Client: The target is the LexA repressor DNA-binding domain-containing protein from Paenibacillus.

Target sequence: MKLTSKELRALSYIEQFIEVSKYPPTVRELQIGLGLASTSTAYGYMERLQKKGYIERGENMPRALKVLPYAH

Starting minibinder: SPVSREEMERIKRRALRLIEELREELERSAGEPEEEVAERLLQRFGDFLASGPEEAARELRKVMNEAGFGIASTKEEARKGLDRMERALR

A model of the two together, with the target as the first chain:
């Protein structure tokens, strides 16, 4: 449930992106926004945030992400 | 669990004290890589969020996001974020 600073940074970016754009970022947009070397690293943050209950992701769509109201 | 108004105000005062401590740490960080300093300050704020009720953590994370502190990577960005959070919580 506790986030590392890098995970919190990723969550913060996702939340701010949604606030401004009204839709979630793609994996590539997260990569670019956080200055990460690869989409694999960005995907890893999304996976960890999902495992920790902060986001939910769907399949087969680049913007299938939702921030959950409470950590699990 | 809902957080009472009094408990939320107490948590905000603790956050304000933490923000001042983070500002002092930032001032002591001469010579350190700026990204590492920003990361350390964010970790401390994140630890504070995790130590309290989830409703308060959510509200304070919103303040952090609006201030830009959560994505700050330079000392100037971190300083501005801390200042903005302080103003939002006063």
């Amino acid at each position: 449930m506790k986030l590392t600073s890098k995970e919190l940074r990723a969550l913060s970016y996702i939340e701010q992106f949604i606030e401004v754009s009204k839709y979630p970022p793609t994996v590539r947009e997260l990569q670019i926004g956080l200055g990460l070397a690869s989409t694999s690293t960005a995907y890893g943050y999304m996976e960890r945030l999902q495992k920790k209950g902060y986001i939910e992701r769907g399949e087969n769509m680049p913007r299938a992400l939702k921030v959950l109201p409470y950590a699990h | 669990s809902p957080v009472s108004r009094e408990e939320m105000e107490r948590i905000k005062r603790r956050a304000l004290r933490l923000i001042e401590e983070l500002r002092e740490e930032l001032e002591r960080s001469a010579g350190e890589p700026e990204e590492e300093v920003a990361e350390r300050l964010l970790q401390r704020f994140g630890d504070f969020l995790a130590s309290g009720p989830e409703e308060a953590a959510r509200e304070l994370r919103k303040v952090m996001n609006e201030a830009g502190f959560g994505i700050a990577s330079t000392k100037e960005e971190a300083r501005k974020g801390l200042d903005r959070m302080e103003r939002a919580l006063r």

Consultant: Every structure and change in binding discussed here is predicted, not measured.

Client: Binder L42, in helix 2, rests against target S5, L8 and R9, while binder R79, in helix 4, makes no steady contact. Is L42I+R79E enhancing, neutral or detrimental?

Consultant: Strongly detrimental to predicted affinity, with no reliable bound structure. Isoleucine branches closer to the backbone and may fit this spot poorly, though R79E could contribute.

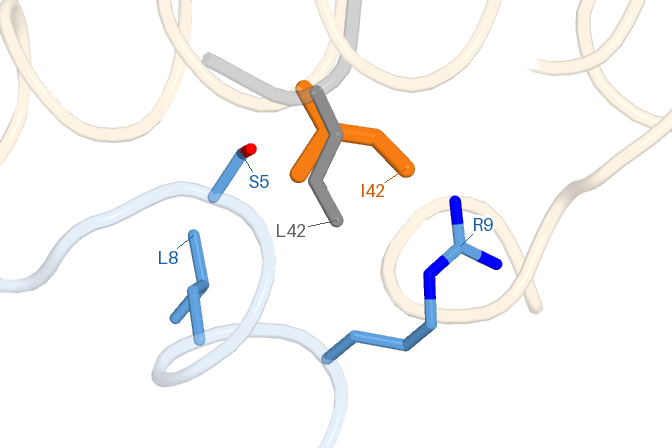
L42I beside target S5, L8 and R9, with the old side chain gray, the new one orange and target residues blue. Here and below, any dashes link polar atoms that lie close in one sampled model; the text follows the consensus of the predictions, so the two can differ.

Client: Binder N65, in helix 3, hydrogen-bonds to target S12 and E15, and the binder's loop residue G70 grazes target R9 and S12. How would you characterise N65S+G70T?

Consultant: Predicted binding is about unchanged, so the parent sequence stays. Both new residues only brush the target. The asparagine's hydrogen bonds disappear, perhaps offset by a new salt bridge from binder K62 to target E19.

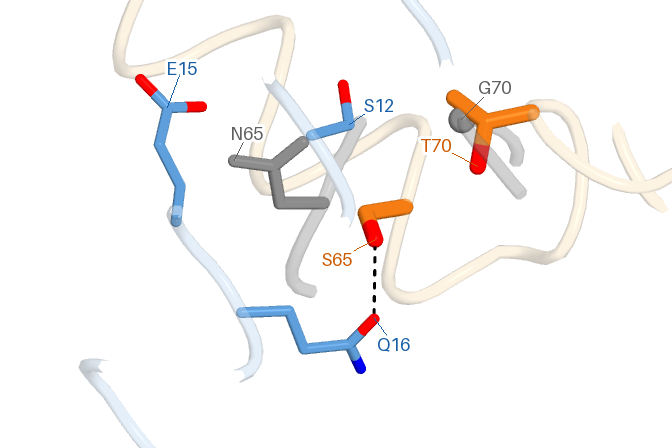
N65S+G70T near target S12, E15 and Q16.

Client: Does G46S+N65L compromise recognition? Binder G46, in helix 2, scarcely reaches target L8, and N65 has those same hydrogen bonds.

Consultant: Yes, predicted recognition suffers badly, and no convincing complex emerges. Leucine may cover polar target groups without bonding to them, or serine may be too polar beside target L8.

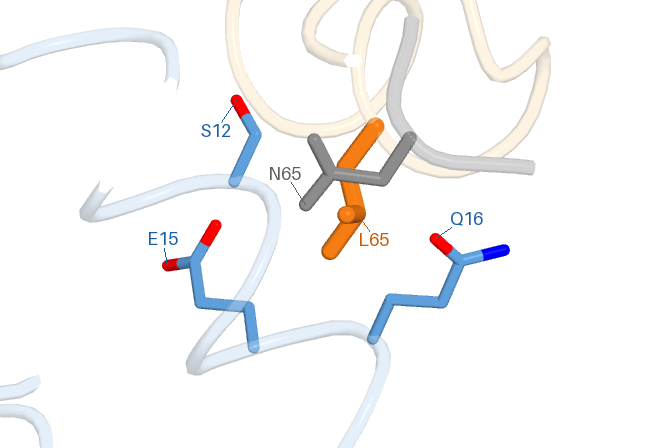
N65L with target S12, E15 and Q16.

Client: Binder E54, in helix 3, touches target A71 and hydrogen-bonds to its backbone. Would E54P tighten or loosen the grip?

Consultant: Tighten it, in the model, and this mutant becomes the parent sequence. Proline lies against target H72, and binder Q43 gains a hydrogen bond to the target's L3 backbone. Proline's rigid ring may steady this end of the helix.

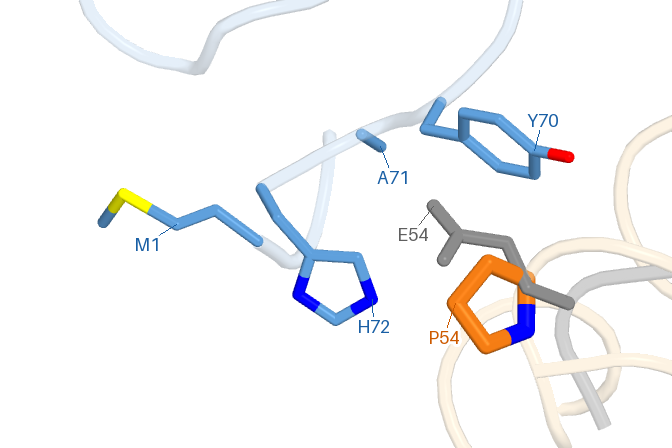
E54P among target M1, Y70, A71 and H72.

Client: Binder E39, in helix 2, hydrogen-bonds to target S5 and pairs with K6. Binder R58, in helix 3, bonds to the target's P69 backbone. How does E39I+R58Y affect the favourability of binding?

Consultant: It is predicted to fall sharply, leaving no dependable placement. Isoleucine cannot form the salt bridge, and tyrosine may miss the backbone bond, so either could be responsible.

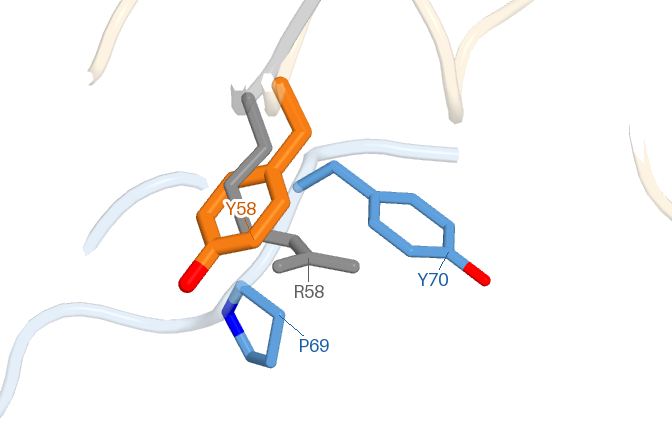
R58Y next to target P69 and Y70.

Client: Binder R61, in helix 3, lies along target L8 and L11 and forms a salt bridge with E15. The binder's loop residue S73 skims target R9. Should R61W+S73E go into affinity maturation?

Consultant: No; it seems to undermine modelled binding severely, and the docking becomes uncertain. Arginine offers both a flexible stem for packing and a charged tip, which a rigid, neutral ring probably cannot replace. The share due to S73E is unknown.

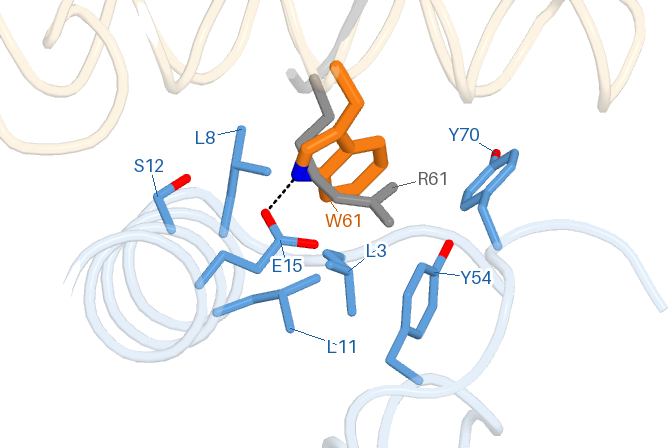
R61W amid target residues including L8, L11 and E15.

Client: Binder N65 bonds to target S12, E15 and Q16. Binder I71, in the loop, touches target Y13 and uses its backbone to bond to R9. How do you classify N65L+I71E?

Consultant: As highly detrimental in the prediction, with no trustworthy complex. Leucine again faces polar partners it cannot satisfy, which makes it a suspect, but again it comes with another mutation.

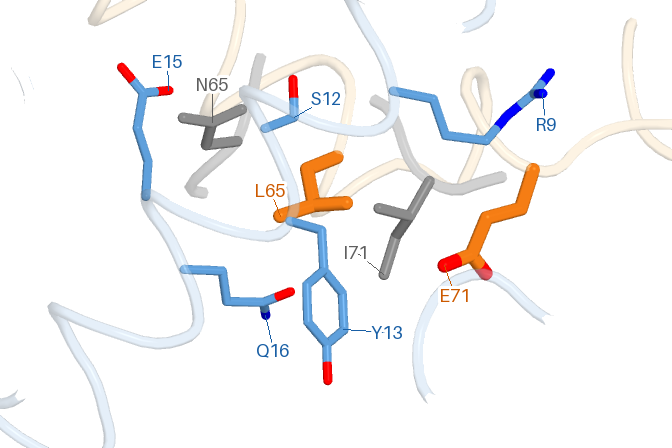
N65L+I71E facing target R9, S12, Y13, E15 and Q16.

Client: Binder Q43, in helix 2, hydrogen-bonds to the target backbone at L3 and S5, while P54 meets target H72. What is the outcome of Q43E+P54G?

Consultant: Greatly impaired binding is expected, and the binder finds no clear position. Glutamate lacks glutamine's hydrogen-bond donor, and glycine may loosen what proline holds rigid.

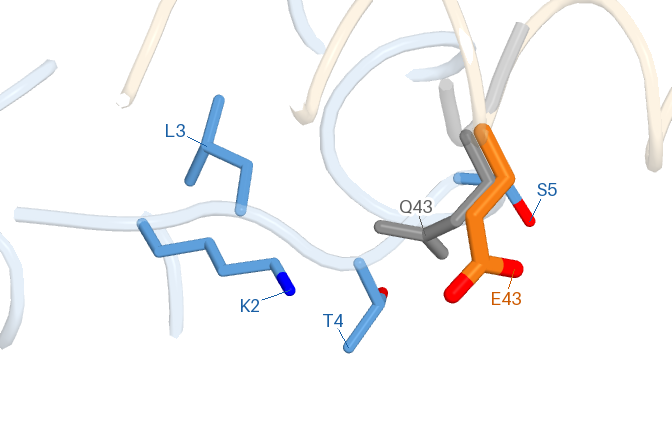
Q43E alongside target K2, L3, T4 and S5.

Client: In the binder's helix 2, G46 hardly meets target L8 and A50 leans on target K2. Does G46A+A50G compromise recognition?

Consultant: No, predicted recognition improves greatly, and both mutations enter the parent sequence. Binder A46 and L49 now press against target L8, although G50 only grazes target K2 and binder D47 loses its salt bridge there. The added methyl plausibly fills a hydrophobic gap, while glycine may let the helix settle closer; their effects cannot be separated.

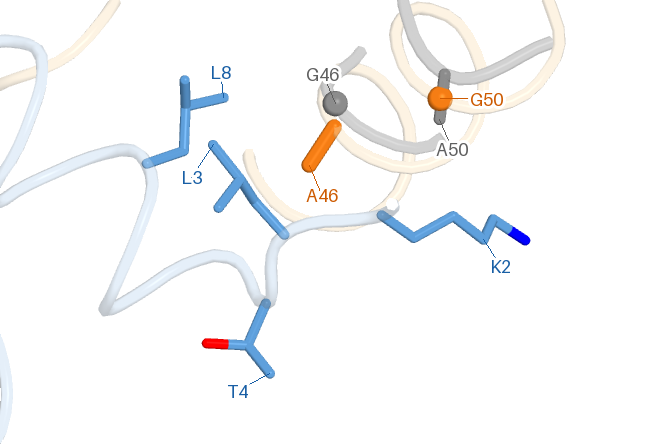
G46A+A50G near target K2, L3, T4 and L8.

Client: In the binder's loop, I71 contacts target R9, S12 and Y13, and S73 brushes target R9. Would I71A+S73R tighten or loosen the grip?

Consultant: It is expected to tighten, so both are carried forward. Binder A71 makes little contact, but R73 hydrogen-bonds to the target's L34 backbone, and the binder's G70 backbone now bonds to target R9. These gains may outweigh the repulsion between binder R73 and target R9.

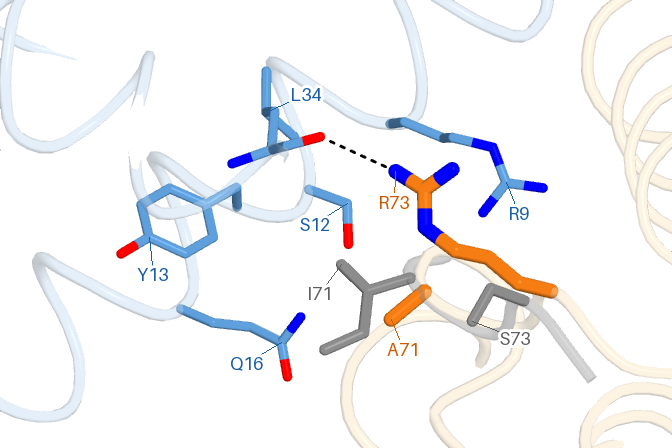
I71A+S73R with target R9, S12, Y13, Q16 and L34.

Client: Binder M64, in helix 3, sits against target L8, and the binder's A72 backbone bonds to target R9. What does M64E+A72G do to the favourability of binding?

Consultant: Computed favourability drops steeply, without a credible bound arrangement. Burying a charge against target L8 is probably costly, and glycine may also slacken the loop.

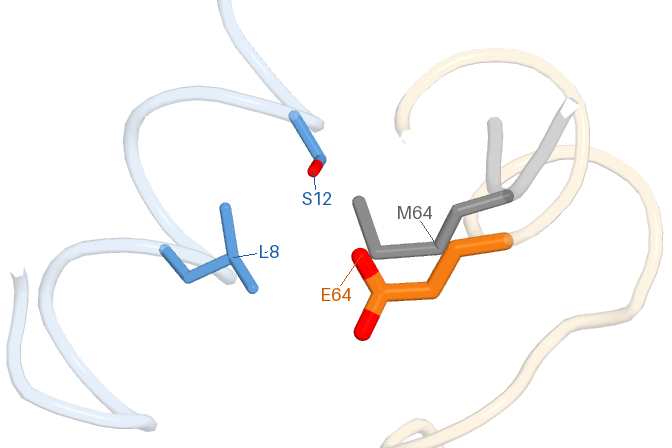
M64E beside target L8 and S12.

Client: Binder L42 nestles among target S5, L8 and R9, and R58 holds the target's P69 backbone. Does L42R+R58M belong in affinity maturation?

Consultant: No; predicted binding is far weaker, with no settled complex. Arginine would bring a positive charge to a packed site beside target R9, and methionine cannot supply the old side chain's hydrogen bond. Either may matter.

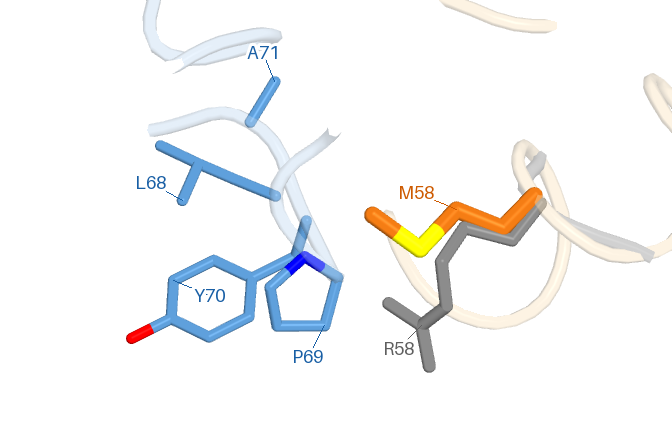
R58M laid onto the parent sequence's pose, near target L68, P69, Y70 and A71.

Client: Binder E39 now forms salt bridges with target K6 and R9 and hydrogen-bonds to S5, while A72 bonds to target R9. Is E39D+A72Q enhancing, neutral or detrimental?

Consultant: Roughly neutral in the model, so neither is kept. Aspartate loses the hydrogen bonds but retains both salt bridges, suggesting that charge matters more than reach. Binder Q72 keeps the backbone bond, which needs no particular side chain.

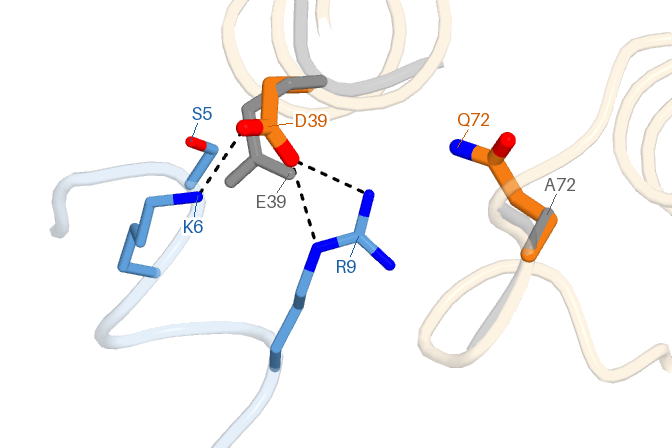
E39D+A72Q around target S5, K6 and R9.

Client: Binder Q43 lies over target T4 and S5, bonding to the backbone of L3 and S5. How would you characterise Q43F?

Consultant: Severely impaired binding is predicted, and no reliable placement remains. A bulky ring with no hydrogen-bonding groups probably cannot replace an amide against exposed target backbone.

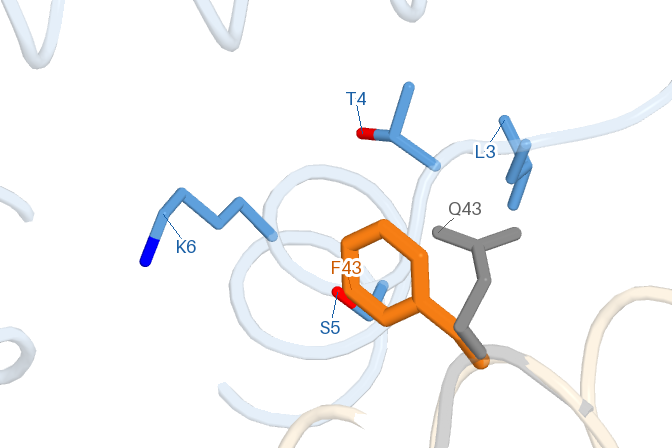
Q43F laid onto the parent sequence's pose, beside target L3, T4, S5 and K6.

Client: Binder L42 contacts target S5, L8 and R9, whereas binder A71 just skims R9. Does L42Y+A71E compromise recognition?

Consultant: Yes, heavily, according to the prediction, which offers no firm complex. Tyrosine may be too large for the site. Each replacement of binder L42 fares badly, hinting at a close fit, though each has a companion mutation.

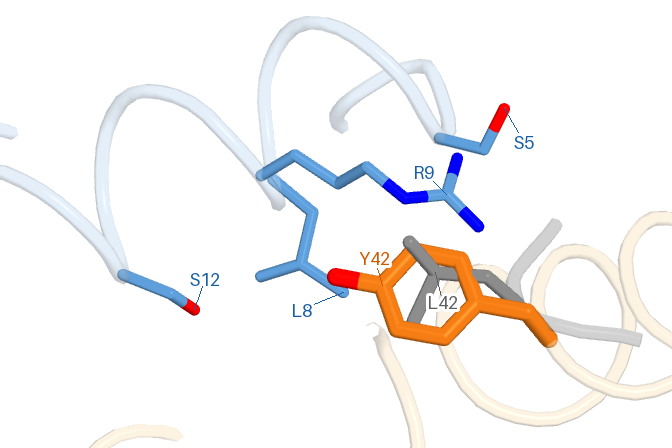
L42Y with target S5, L8, R9 and S12.

Client: Binder E39 pairs with target K6 and R9 and bonds to S5. Would E39Q tighten or loosen the grip?

Consultant: Loosen it, as modelled. Glutamine merely rests on target K6, without the salt bridges or hydrogen bonds. Since its size is nearly the same, the missing charge is the likely cause.

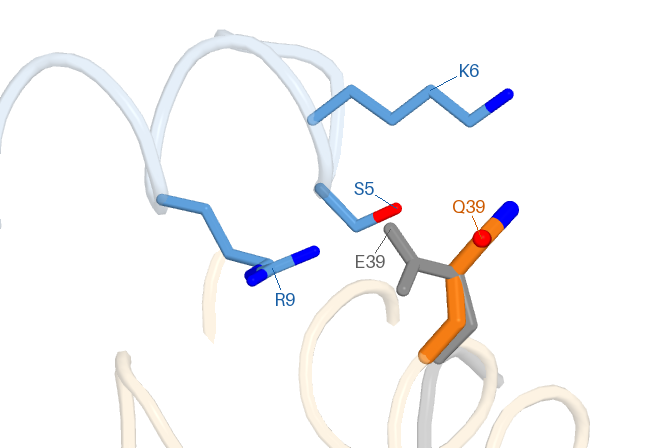
E39Q near target S5, K6 and R9.

Client: With binder E39 making those salt bridges and binder A71 grazing target R9, how does E39H+A71W affect the favourability of binding?

Consultant: It goes far down in the prediction. Histidine touches target K6 and hydrogen-bonds to R9, and tryptophan spreads over target R9, S12, Y13 and L34. The extra packing may not repay the lost salt bridges, or the large ring may itself strain the loop.

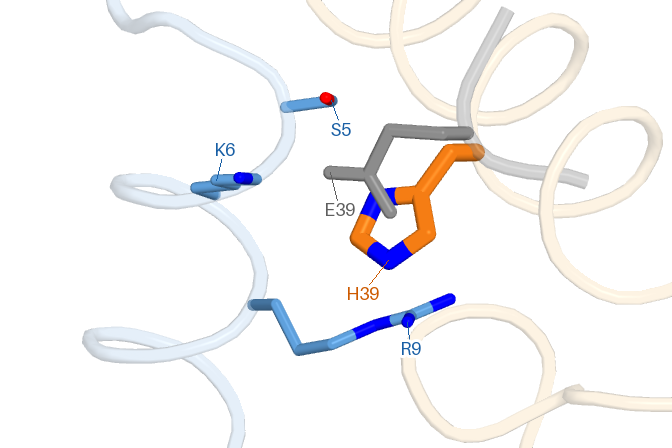
E39H beside target S5, K6 and R9.

Client: Binder K12, in helix 1, has no lasting target contact. Should K12R go into affinity maturation?

Consultant: Optional; predicted binding seems unaffected, and the parent sequence stays. Arginine also makes no steady contact and preserves the charge, so presumably little changes.

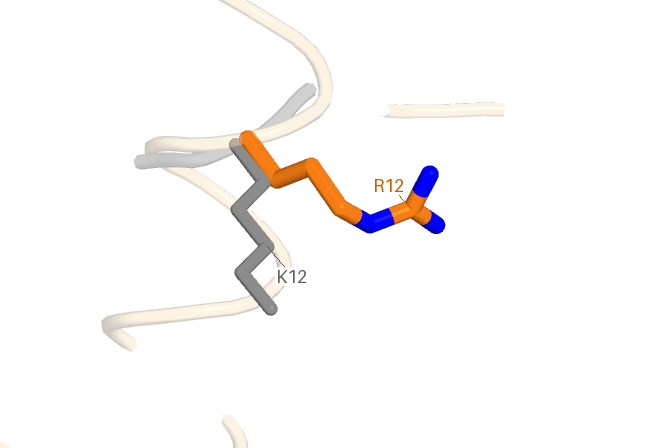
K12R, with no target residue close enough to draw.

Client: Which design comes out best, and what does this target want?

Consultant: The best carries G46A+A50G+E54P+I71A+S73R and is predicted to bind far better than the start, with a confidently modelled interface.

Its sequence: SPVSREEMERIKRRALRLIEELREELERSAGEPEEEVAERLLQRFADFLGSGPPEAARELRKVMNEAGFGAARTKEEARKGLDRMERALR

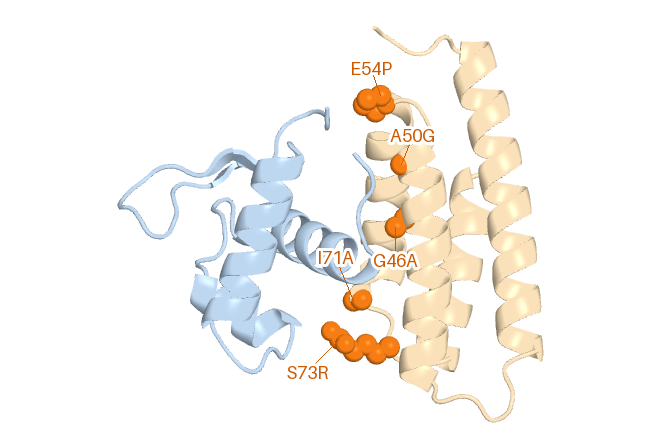
The whole final complex, with the target pale blue, the binder pale orange and side chains that differ from the start as orange spheres.

Consultant: The predictions favor hydrophobic packing around target L8, supplied by binder L42, A46, L49 and M64, with polar contacts around it. Binder position 39 prefers an acid facing target K6 and R9, and position 43 a glutamine for the target backbone. Binder R61 pairs with target E15, R58 holds the target's P69 backbone, and proline suits position 54. Position 65 accepts asparagine or serine. The binder's loop grips target R9 through its backbone and does well with A71 and R73 together.

The clearest things to avoid are neutralising binder E39 and putting phenylalanine at 43. Paired mutations also argue, less directly, against replacing L42, R58 or R61, placing a charge at 64, or using leucine at 65.